# Designing a minibinder for a DUF424 protein

The target is a DUF424 domain-containing protein from Candidatus Woesearchaeota.

Target sequence: MRLTKKELPGKRLLVTAIDAALAGRSFEEDDKVLDFSAGFFAGADATPDEIIAAVKLAHHAIVAGEKTIALVEEKIGLSSVKKIDGIPYAILVEA

Starting binder sequence: FKVLDSDKEELEYQLDLAKKVLNAIENGNYSEEKFEIARMSGGIRFKDPEVVKLWKKVEKILEKQ

Predicted starting complex, target first:
């Protein structure tokens, strides 16, 4: 799994966690696109514990891929998971 | 956190973000935070013409950074 963390001024953390196979790829379905081709999404290899810790702290998070979604659902829980071209994803924002 | 669970919520989120980024740039209130949020959010896009139009403007500006 690949993790990108970007710390911004203040207490904001941006997180992207995706399956490694998705990095650098783009997917389309109907009127939506998943586009992980930008360098922001390349990320670094991360353990499940690192992924979960980062997601819990995120101001904004994108999680995508069957392995990453299964992990986040198991450890944190997700009220909704959507798909584009069969790829599950969720967008999490600070409540 | 809240999970965005409908296409309407995702679309509204993307439009609001793009407008905030463009407004910050037009008013000289550049914010690295807004640009980084925009880079991240651009990974999930709608093909709606209004979204595409706004996001292309944002992308041009991000390329110059």
């Amino acid at each position: 799994m690949r993790l990108t963390k970007k710390e911004l001024p203040g207490k904001r953390l941006l997180v992207t966690a995706i399956d490694a196979a998705l990095a650098g790829r783009s997917f389309e379905e109907d009127d939506k696109v998943l586009d992980f081709s930008a360098g922001f999404f390349a990320g670094a290899d991360a353990t499940p514990d690192e992924i979960i810790a980062a997601v819990k702290l995120a101001h904004h998070a994108i999680v995508a891929g069957e392995k990453t979604i299964a992990l986040v659902e198991e450890k944190i829980g997700l009220s909704s998971v959507k798909k584009i071209d069969g790829i599950p994803y969720a967008i999490l924002v600070e409540a | 956190f809240k999970v965005l669970d409908s296409d309407k919520e995702e679309l509204e989120y993307q439009l609001d973000l793009a407008k905030k980024v463009l407004n910050a740039i037009e008013n000289g209130n550049y914010s690295e935070e807004k640009f980084e949020i925009a880079r991240m959010s651009g990974g999930i896009r709608f093909k709606d013409p209004e979204v595409v139009k706004l996001w292309k403007k944002v992308e041009k500006i991000l390329e110059k950074q």

All structures and binding effects described here come from computer modelling, and none has been measured.

## The second helix and the N-terminal loop

Is M40S/G43A, which alters the binder's second helix, predicted to bind more strongly than the starting design, which has no reliable placement on the target?

Yes, it is predicted to be stronger, and it becomes the incumbent, the design on which further mutations are made. Binder S40 rests against target L14 and F40 and hydrogen-bonds to T16. Binder A43 meets target F36 and F41 and forms a backbone hydrogen bond with D35. Serine may fit better than bulky methionine, and alanine may steady the helix, but their contributions cannot be separated.

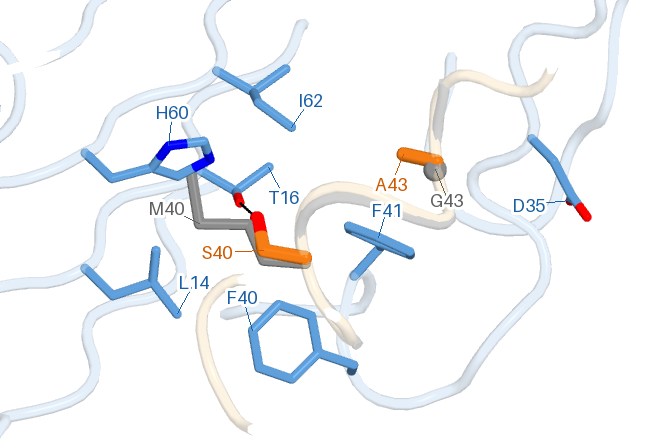
M40S/G43A near target L14, T16, D35, F40 and F41, with old side chains gray, new ones orange and target residues blue. Here and below, any dashes link polar atoms that lie close in one sampled model; the discussion ignores those that don't recur across predictions.

Binder K2 pairs its backbone with target V93, and binder F46 lies against target K32. Is K2I/F46Y likely to gain or lose affinity?

It is expected to lose affinity, and the model can no longer place the binder with confidence. The contacts do not explain why, since isoleucine could make the same backbone bond and tyrosine keeps the ring.

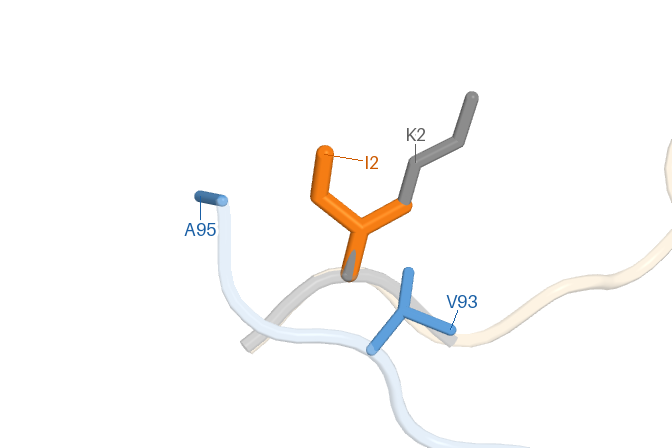
K2I beside target V93 and A95.

Besides the backbone bond from binder K2 to target V93, binder D5 grazes target S80 and K82, while binder D16 and V51 make no lasting contact. Does K2R/D5K/D16N/V51S leave binding increased, decreased or unchanged?

Predicted binding increases, and all four mutations are carried forward. Binder R2 keeps the backbone bond and adds packing against target V93 and A95, while binder K5 settles against target S80. The longer side chains probably cover more surface, though neither is tested alone.

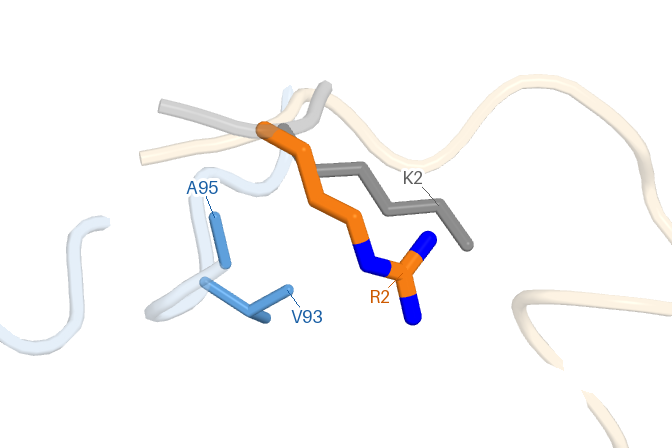
K2R beside target V93 and A95.

## The helices, the short strand and adjoining loops

Binder D7 forms salt bridges with target K32 and K82, close to the like-charged D31. Binder Y13 hydrogen-bonds to target H60 and touches V93, and binder S40 bonds to target T16. Is D7E/Y13M/S40D a stronger binder than the incumbent?

No, it is predicted to be far weaker, with no dependable bound arrangement. Aspartate at position 40 would put a charge beside the nonpolar target residues L14 and F40, and methionine lacks the tyrosine hydroxyl. Either could contribute.

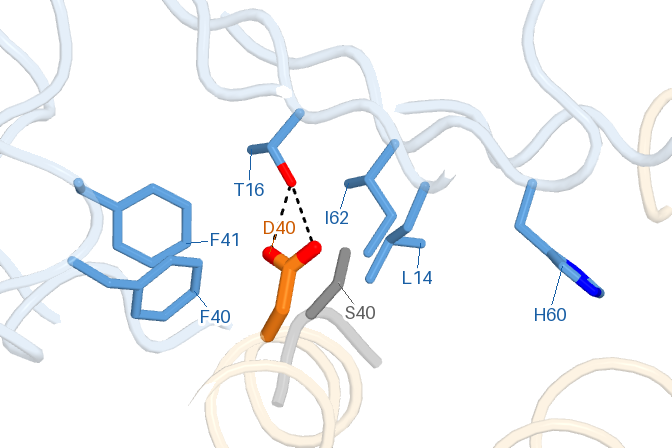
S40D among target L14, T16, F40 and H60.

Binder L4 pairs its backbone with target I91 and touches V93, and binder F46 contacts target K32. Binder R45 and K47 form salt bridges with target D35 and E28, respectively. Should L4H/R45L/F46A/K47M gain or lose affinity?

A large loss is predicted, and the candidate finds no convincing position on the target. Removing two positive charges opposite an acidic stretch is a plausible cause, as is disturbing the packing at positions 4 and 46.

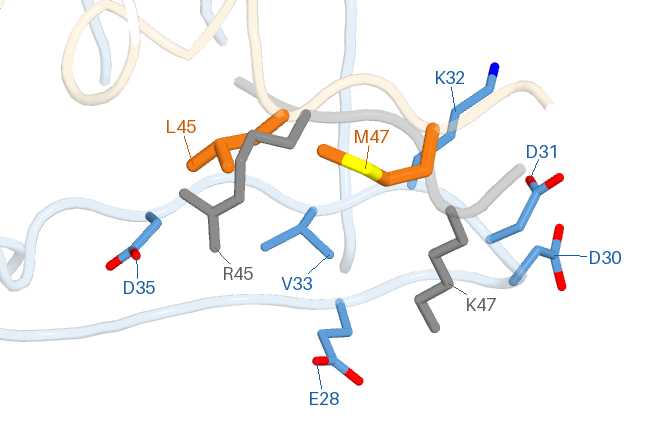
R45L/K47M opposite target E28, D31, V33 and D35.

Binder K5 lies against target S80, binder S6 just reaches target K82, and binder R39 leans on target F40. Is binding increased, decreased or unchanged by K5N/S6L/R39L?

Computed binding decreases sharply, and the binder's placement becomes uncertain. These modest contacts offer no clear explanation, although losing two positive charges may matter.

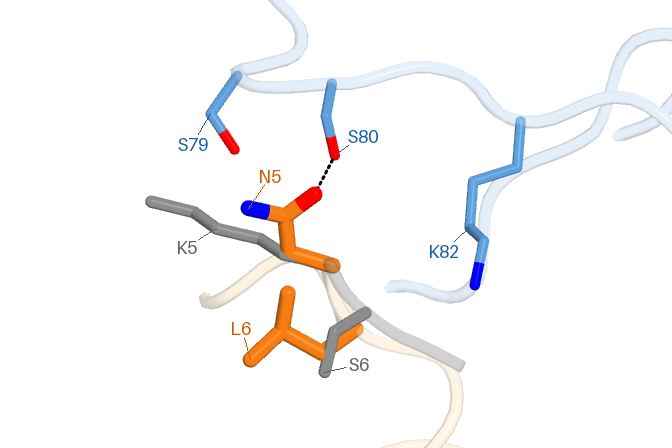
K5N/S6L near target S79, S80 and K82.

Binder D7 pairs with target K32 and K82, while binder K47 bridges to target E28 and hydrogen-bonds to the backbone of D30. Does D7L/K47D bind more strongly than the incumbent?

No, the model has it binding far more weakly and yields no trustworthy complex. Leucine cannot form salt bridges, and aspartate at 47 would face the target's acidic E28, D30 and D31. Poorer charge matching is the likely reason.

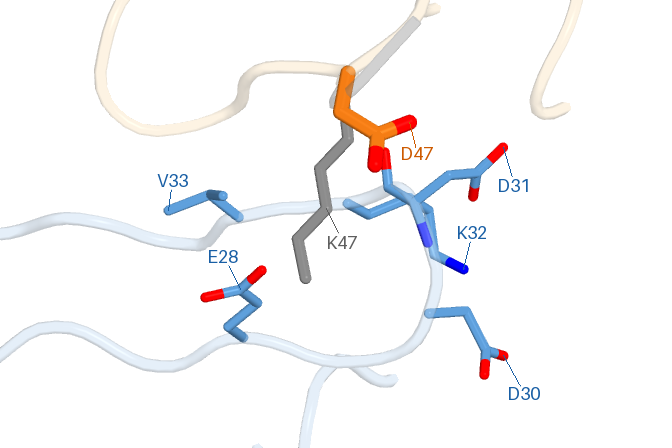
K47D facing target E28, D30 and D31.

## The N-terminal loop and the second helix

Binder F1 touches only target L92, and binder Q14 has no regular partner on the target. Is F1M/Q14N likely to gain or lose affinity?

It is predicted to gain, and it becomes the incumbent. Binder M1 reaches target A58, H59, H60, L92 and V93, while binder N14 remains out of contact. Flexible methionine may follow this surface better than a rigid ring, though an indirect effect of Q14N is possible.

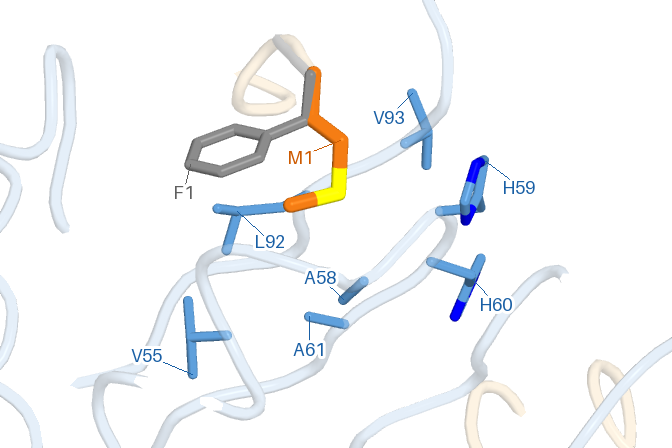
F1M among target A58, H59, H60, L92 and V93.

Binder L4 sits against target I91 and V93, and binder S40 hydrogen-bonds to target T16 beside L14 and F40. Does L4F/S40M increase binding, decrease it or leave it unchanged?

It greatly decreases modelled binding. Binder F4 keeps the packing, but its backbone bonds to target S80 instead of I91. Binder M40 extends to target H60, A61 and I62 and gives up the T16 bond. Neighbouring contacts also shift, suggesting that the larger side chains push the binder out of its fit.

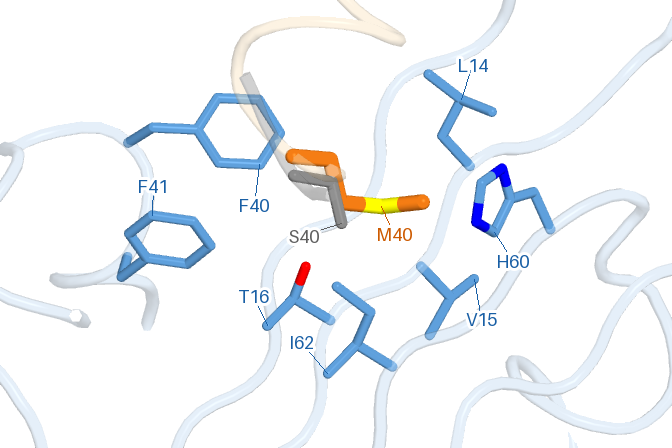
S40M among target L14, T16, F40, H60 and I62.

## Along the second helix and into the strand

Binder K5 contacts target S80, and binder E33 touches target L8 and pairs with R12. Binder R45 lies along target V33 and forms a salt bridge with D35. Is K5S/E33A/R45N a stronger binder than the incumbent?

No, it is computed to be much weaker. Binder S5 makes a backbone hydrogen bond to target K82, binder A33 touches target P9, and binder N45 retains only the backbone bond to target V33. Both salt bridges disappear, as do the hydrogen bonds from binder S40 and S41 to target T16 and H60. These polar losses probably add up.

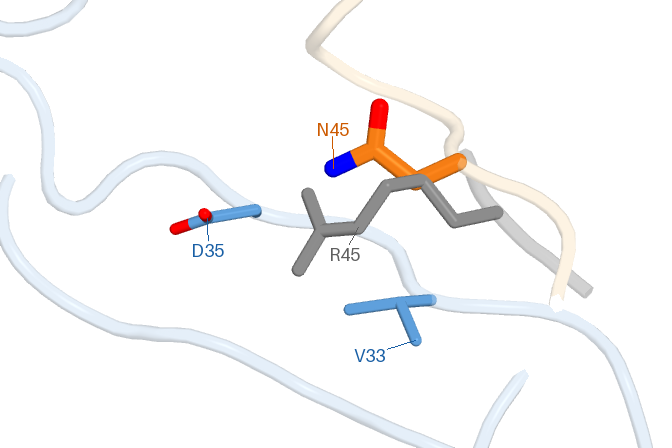
R45N beside target V33 and D35.

Binder E33 and K47 pair with target R12 and E28, respectively. Binder R39 rests on target F40, and binder A43 on target F36 and F41. Would E33D/R39F/A43E/K47E gain or lose affinity?

It is expected to lose a great deal. Binder D33 touches only target P9, and binder F39 loses steady contact. Binder E43 hydrogen-bonds to target T16 and touches I62 but leaves the two aromatic rings, while binder E47 sits near the like-charged target E28. Repulsion and lost packing plausibly outweigh the new bonds.

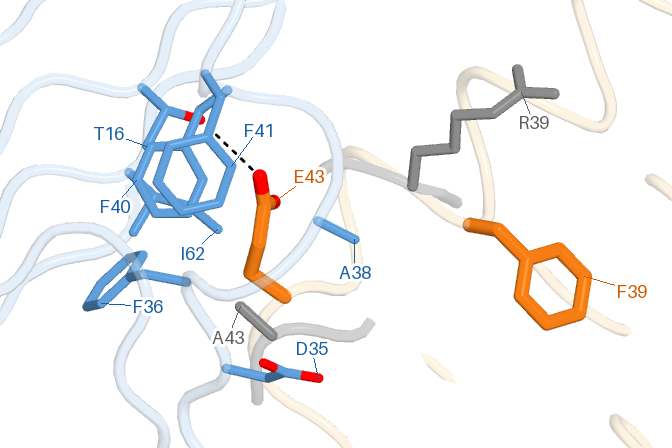
R39F/A43E near target T16, F36, F40, F41 and I62.

Binder E36 lies against target K6, and binder S40 engages target L14, T16 and F40. With E36D/S40P, is binding increased, decreased or unchanged?

It is greatly decreased in the prediction. Binder D36 has no stable contact, binder P40 merely brushes target F41, and binder E33 lets go of target L8 and R12. Proline lacks both a hydroxyl and a backbone NH, so it may distort the helix as well as removing the T16 bond.

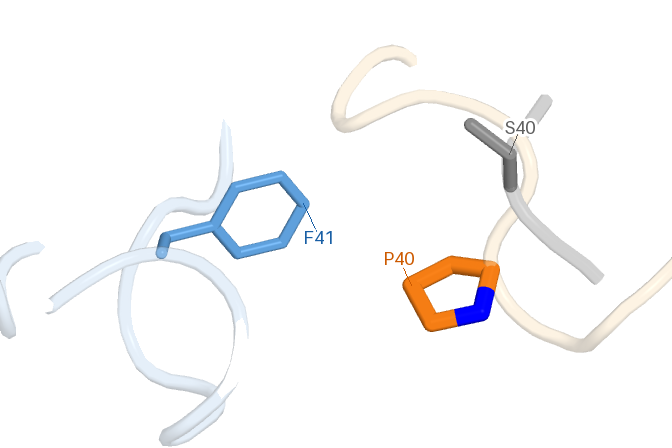
S40P near target F41, with the old binder laid onto the new pose.

## Around the target's Y89 and I91

Binder L4 contacts target I91 and V93, and binder I44 nestles among target L34, I62, Y89 and I91. Does L4S/I44H bind more strongly than the incumbent?

No, predicted binding is far weaker, and no well-defined complex emerges. Both mutations put more polar groups against largely hydrophobic surfaces, which probably undermines the packing.

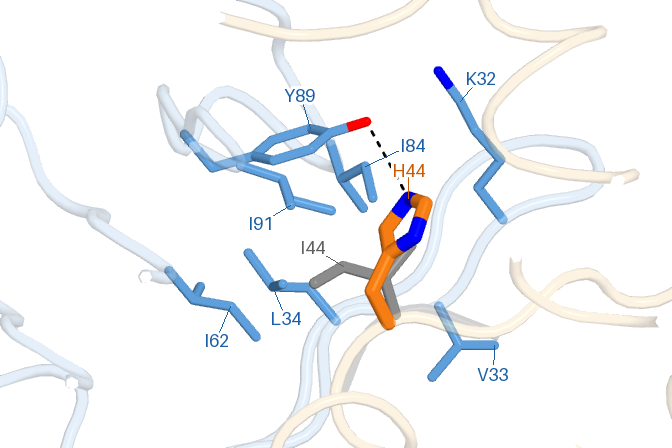
I44H among target L34, I62, Y89 and I91.

Binder K5 touches target S80, binder S6 grazes target K82, binder E36 meets target K6, and binder I44 contacts target L34, I62, Y89 and I91. Is K5N/S6W/E36H/I44V likely to gain or lose affinity?

The model predicts a large loss. Binder N5 hydrogen-bonds to target S80, binder W6 still hardly reaches target K82, and binder H36 stays on target K6. Binder V44 keeps only target Y89 and I91. Binder R2, V3 and E10 also lose some packing, so a disturbed N-terminal loop may contribute, but no single mutation can be blamed.

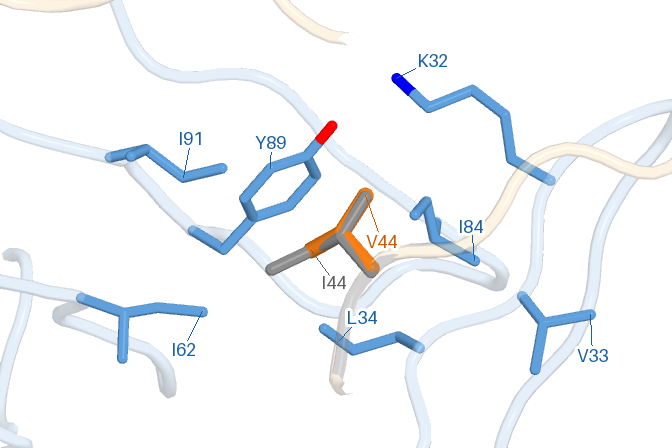
I44V among target L34, I62, Y89 and I91.

Binder L17 makes no lasting contact, binder S41 hydrogen-bonds to target H60, and binder I44 occupies the same hydrophobic patch. Does L17A/S41I/I44V leave binding increased, decreased or unchanged?

Computed binding increases, and this candidate becomes the incumbent. Binder I41 packs against target I91, and binder V44 against target Y89 and I91, while binder A17 stays out of contact. Binder S40 picks up a hydrogen bond to target H60, and binder K5 a backbone bond to target K82. Valine at 44 therefore appears in both a predicted loss and a predicted gain. Here the larger residue at 41 may complement it.

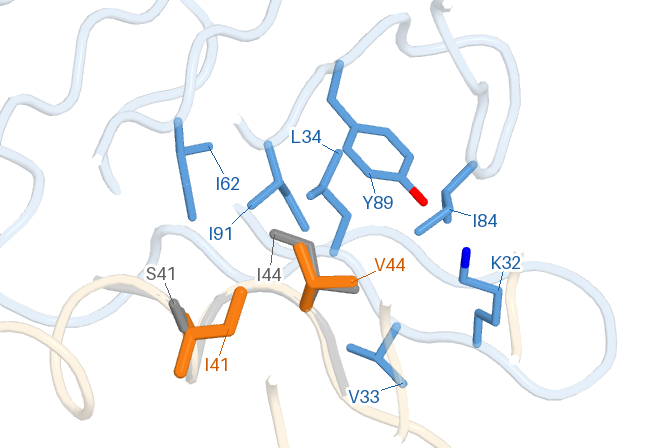
S41I/I44V near target L34, I62, Y89 and I91.

## The helical faces

Binder E10 forms a salt bridge with target K32, hydrogen-bonds to Y89 and lies against K82 and I91. Binder I41 also touches target I91. Is E10M/I41L a stronger binder than the incumbent?

No, it is modelled as weaker. Binder M10 preserves the packing but neither polar bond. Binder L41 adds contact with target H60, while binder Y13 loses its hold on that histidine and binder S40 loses its bond to target T16. The added packing apparently fails to repay these losses.

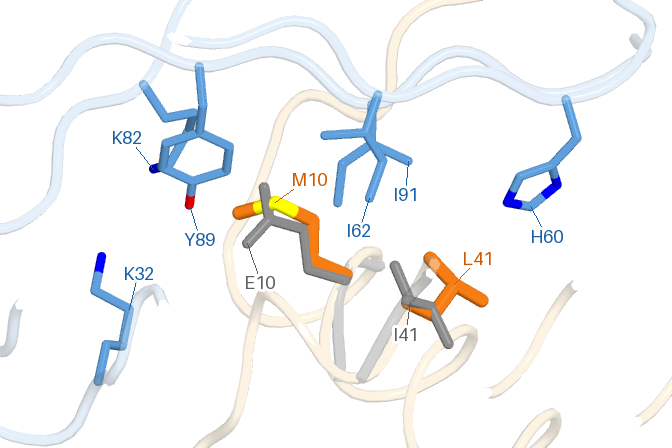
E10M/I41L near target K32, H60, K82, Y89 and I91.

Binder E36 rests against target K6 and L8, whereas binder N29 and K53 have no steady target partners. Should N29D/E36N/K53R gain or lose affinity?

Probably neither: predicted affinity holds about level, and the incumbent stays. Binder N36 touches target K6 and F40. The salt bridge from binder E33 to target R12 disappears along with some N-terminal packing, but binder V3, I37 and I41 gain contacts. These changes may cancel, and that salt bridge seems dispensable here.

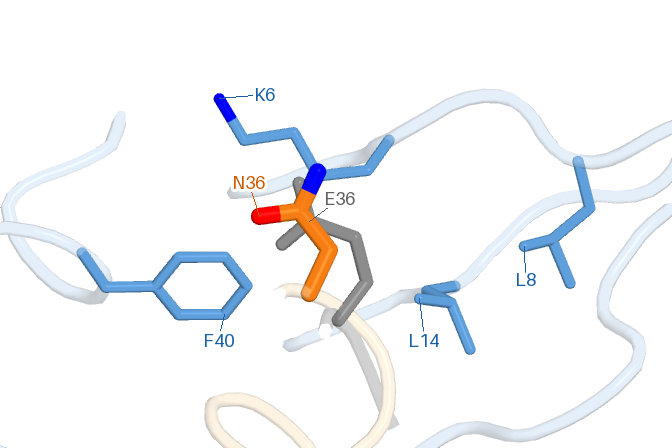
E36N near target K6, L8, L14 and F40.

## The whole interface

The best design overall is the incumbent established by L17A/S41I/I44V. It also carries M40S/G43A, K2R/D5K/D16N/V51S and F1M/Q14N. It is predicted to bind far better than the start, with a confidently modelled interface.

Final binder sequence: MRVLKSDKEELEYNLNAAKKVLNAIENGNYSEEKFEIARSIGAVRFKDPESVKLWKKVEKILEKQ

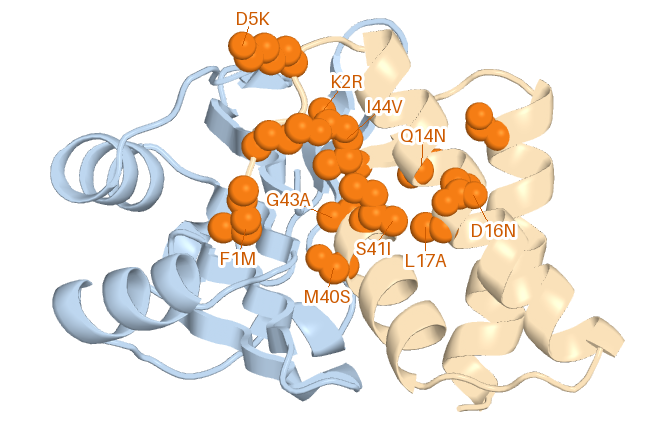
The final complex, with the target pale blue, the binder pale orange and side chains that differ from the start as orange spheres.

Every candidate combines mutations, so preferences at single positions are inferences. The predictions favor an N-terminal loop whose backbone pairs with target I91 and V93, carrying flexible methionine at 1, long basic residues at 2 and 5, and leucine at 4. In the binder's first helix, they favor acidic D7 and E10 facing target K32 and K82, and tyrosine at 13 against target H60.

At the centre, they favor small, hydrogen-bonding serine at binder position 40 and alanine at 43 beside the target's phenylalanines, with branched aliphatic residues at 41 and 44 over target I91. Binder positions 45 and 47 pair their backbones with target V33 and D31, and fare best with positive side chains that reach target D35 and E28.

The predictions argue against bulk, negative charge or proline at binder position 40, polar or aromatic replacements at 4 and 44, an acid at 43, and removing or reversing the charges at 7, 10, 45 and 47.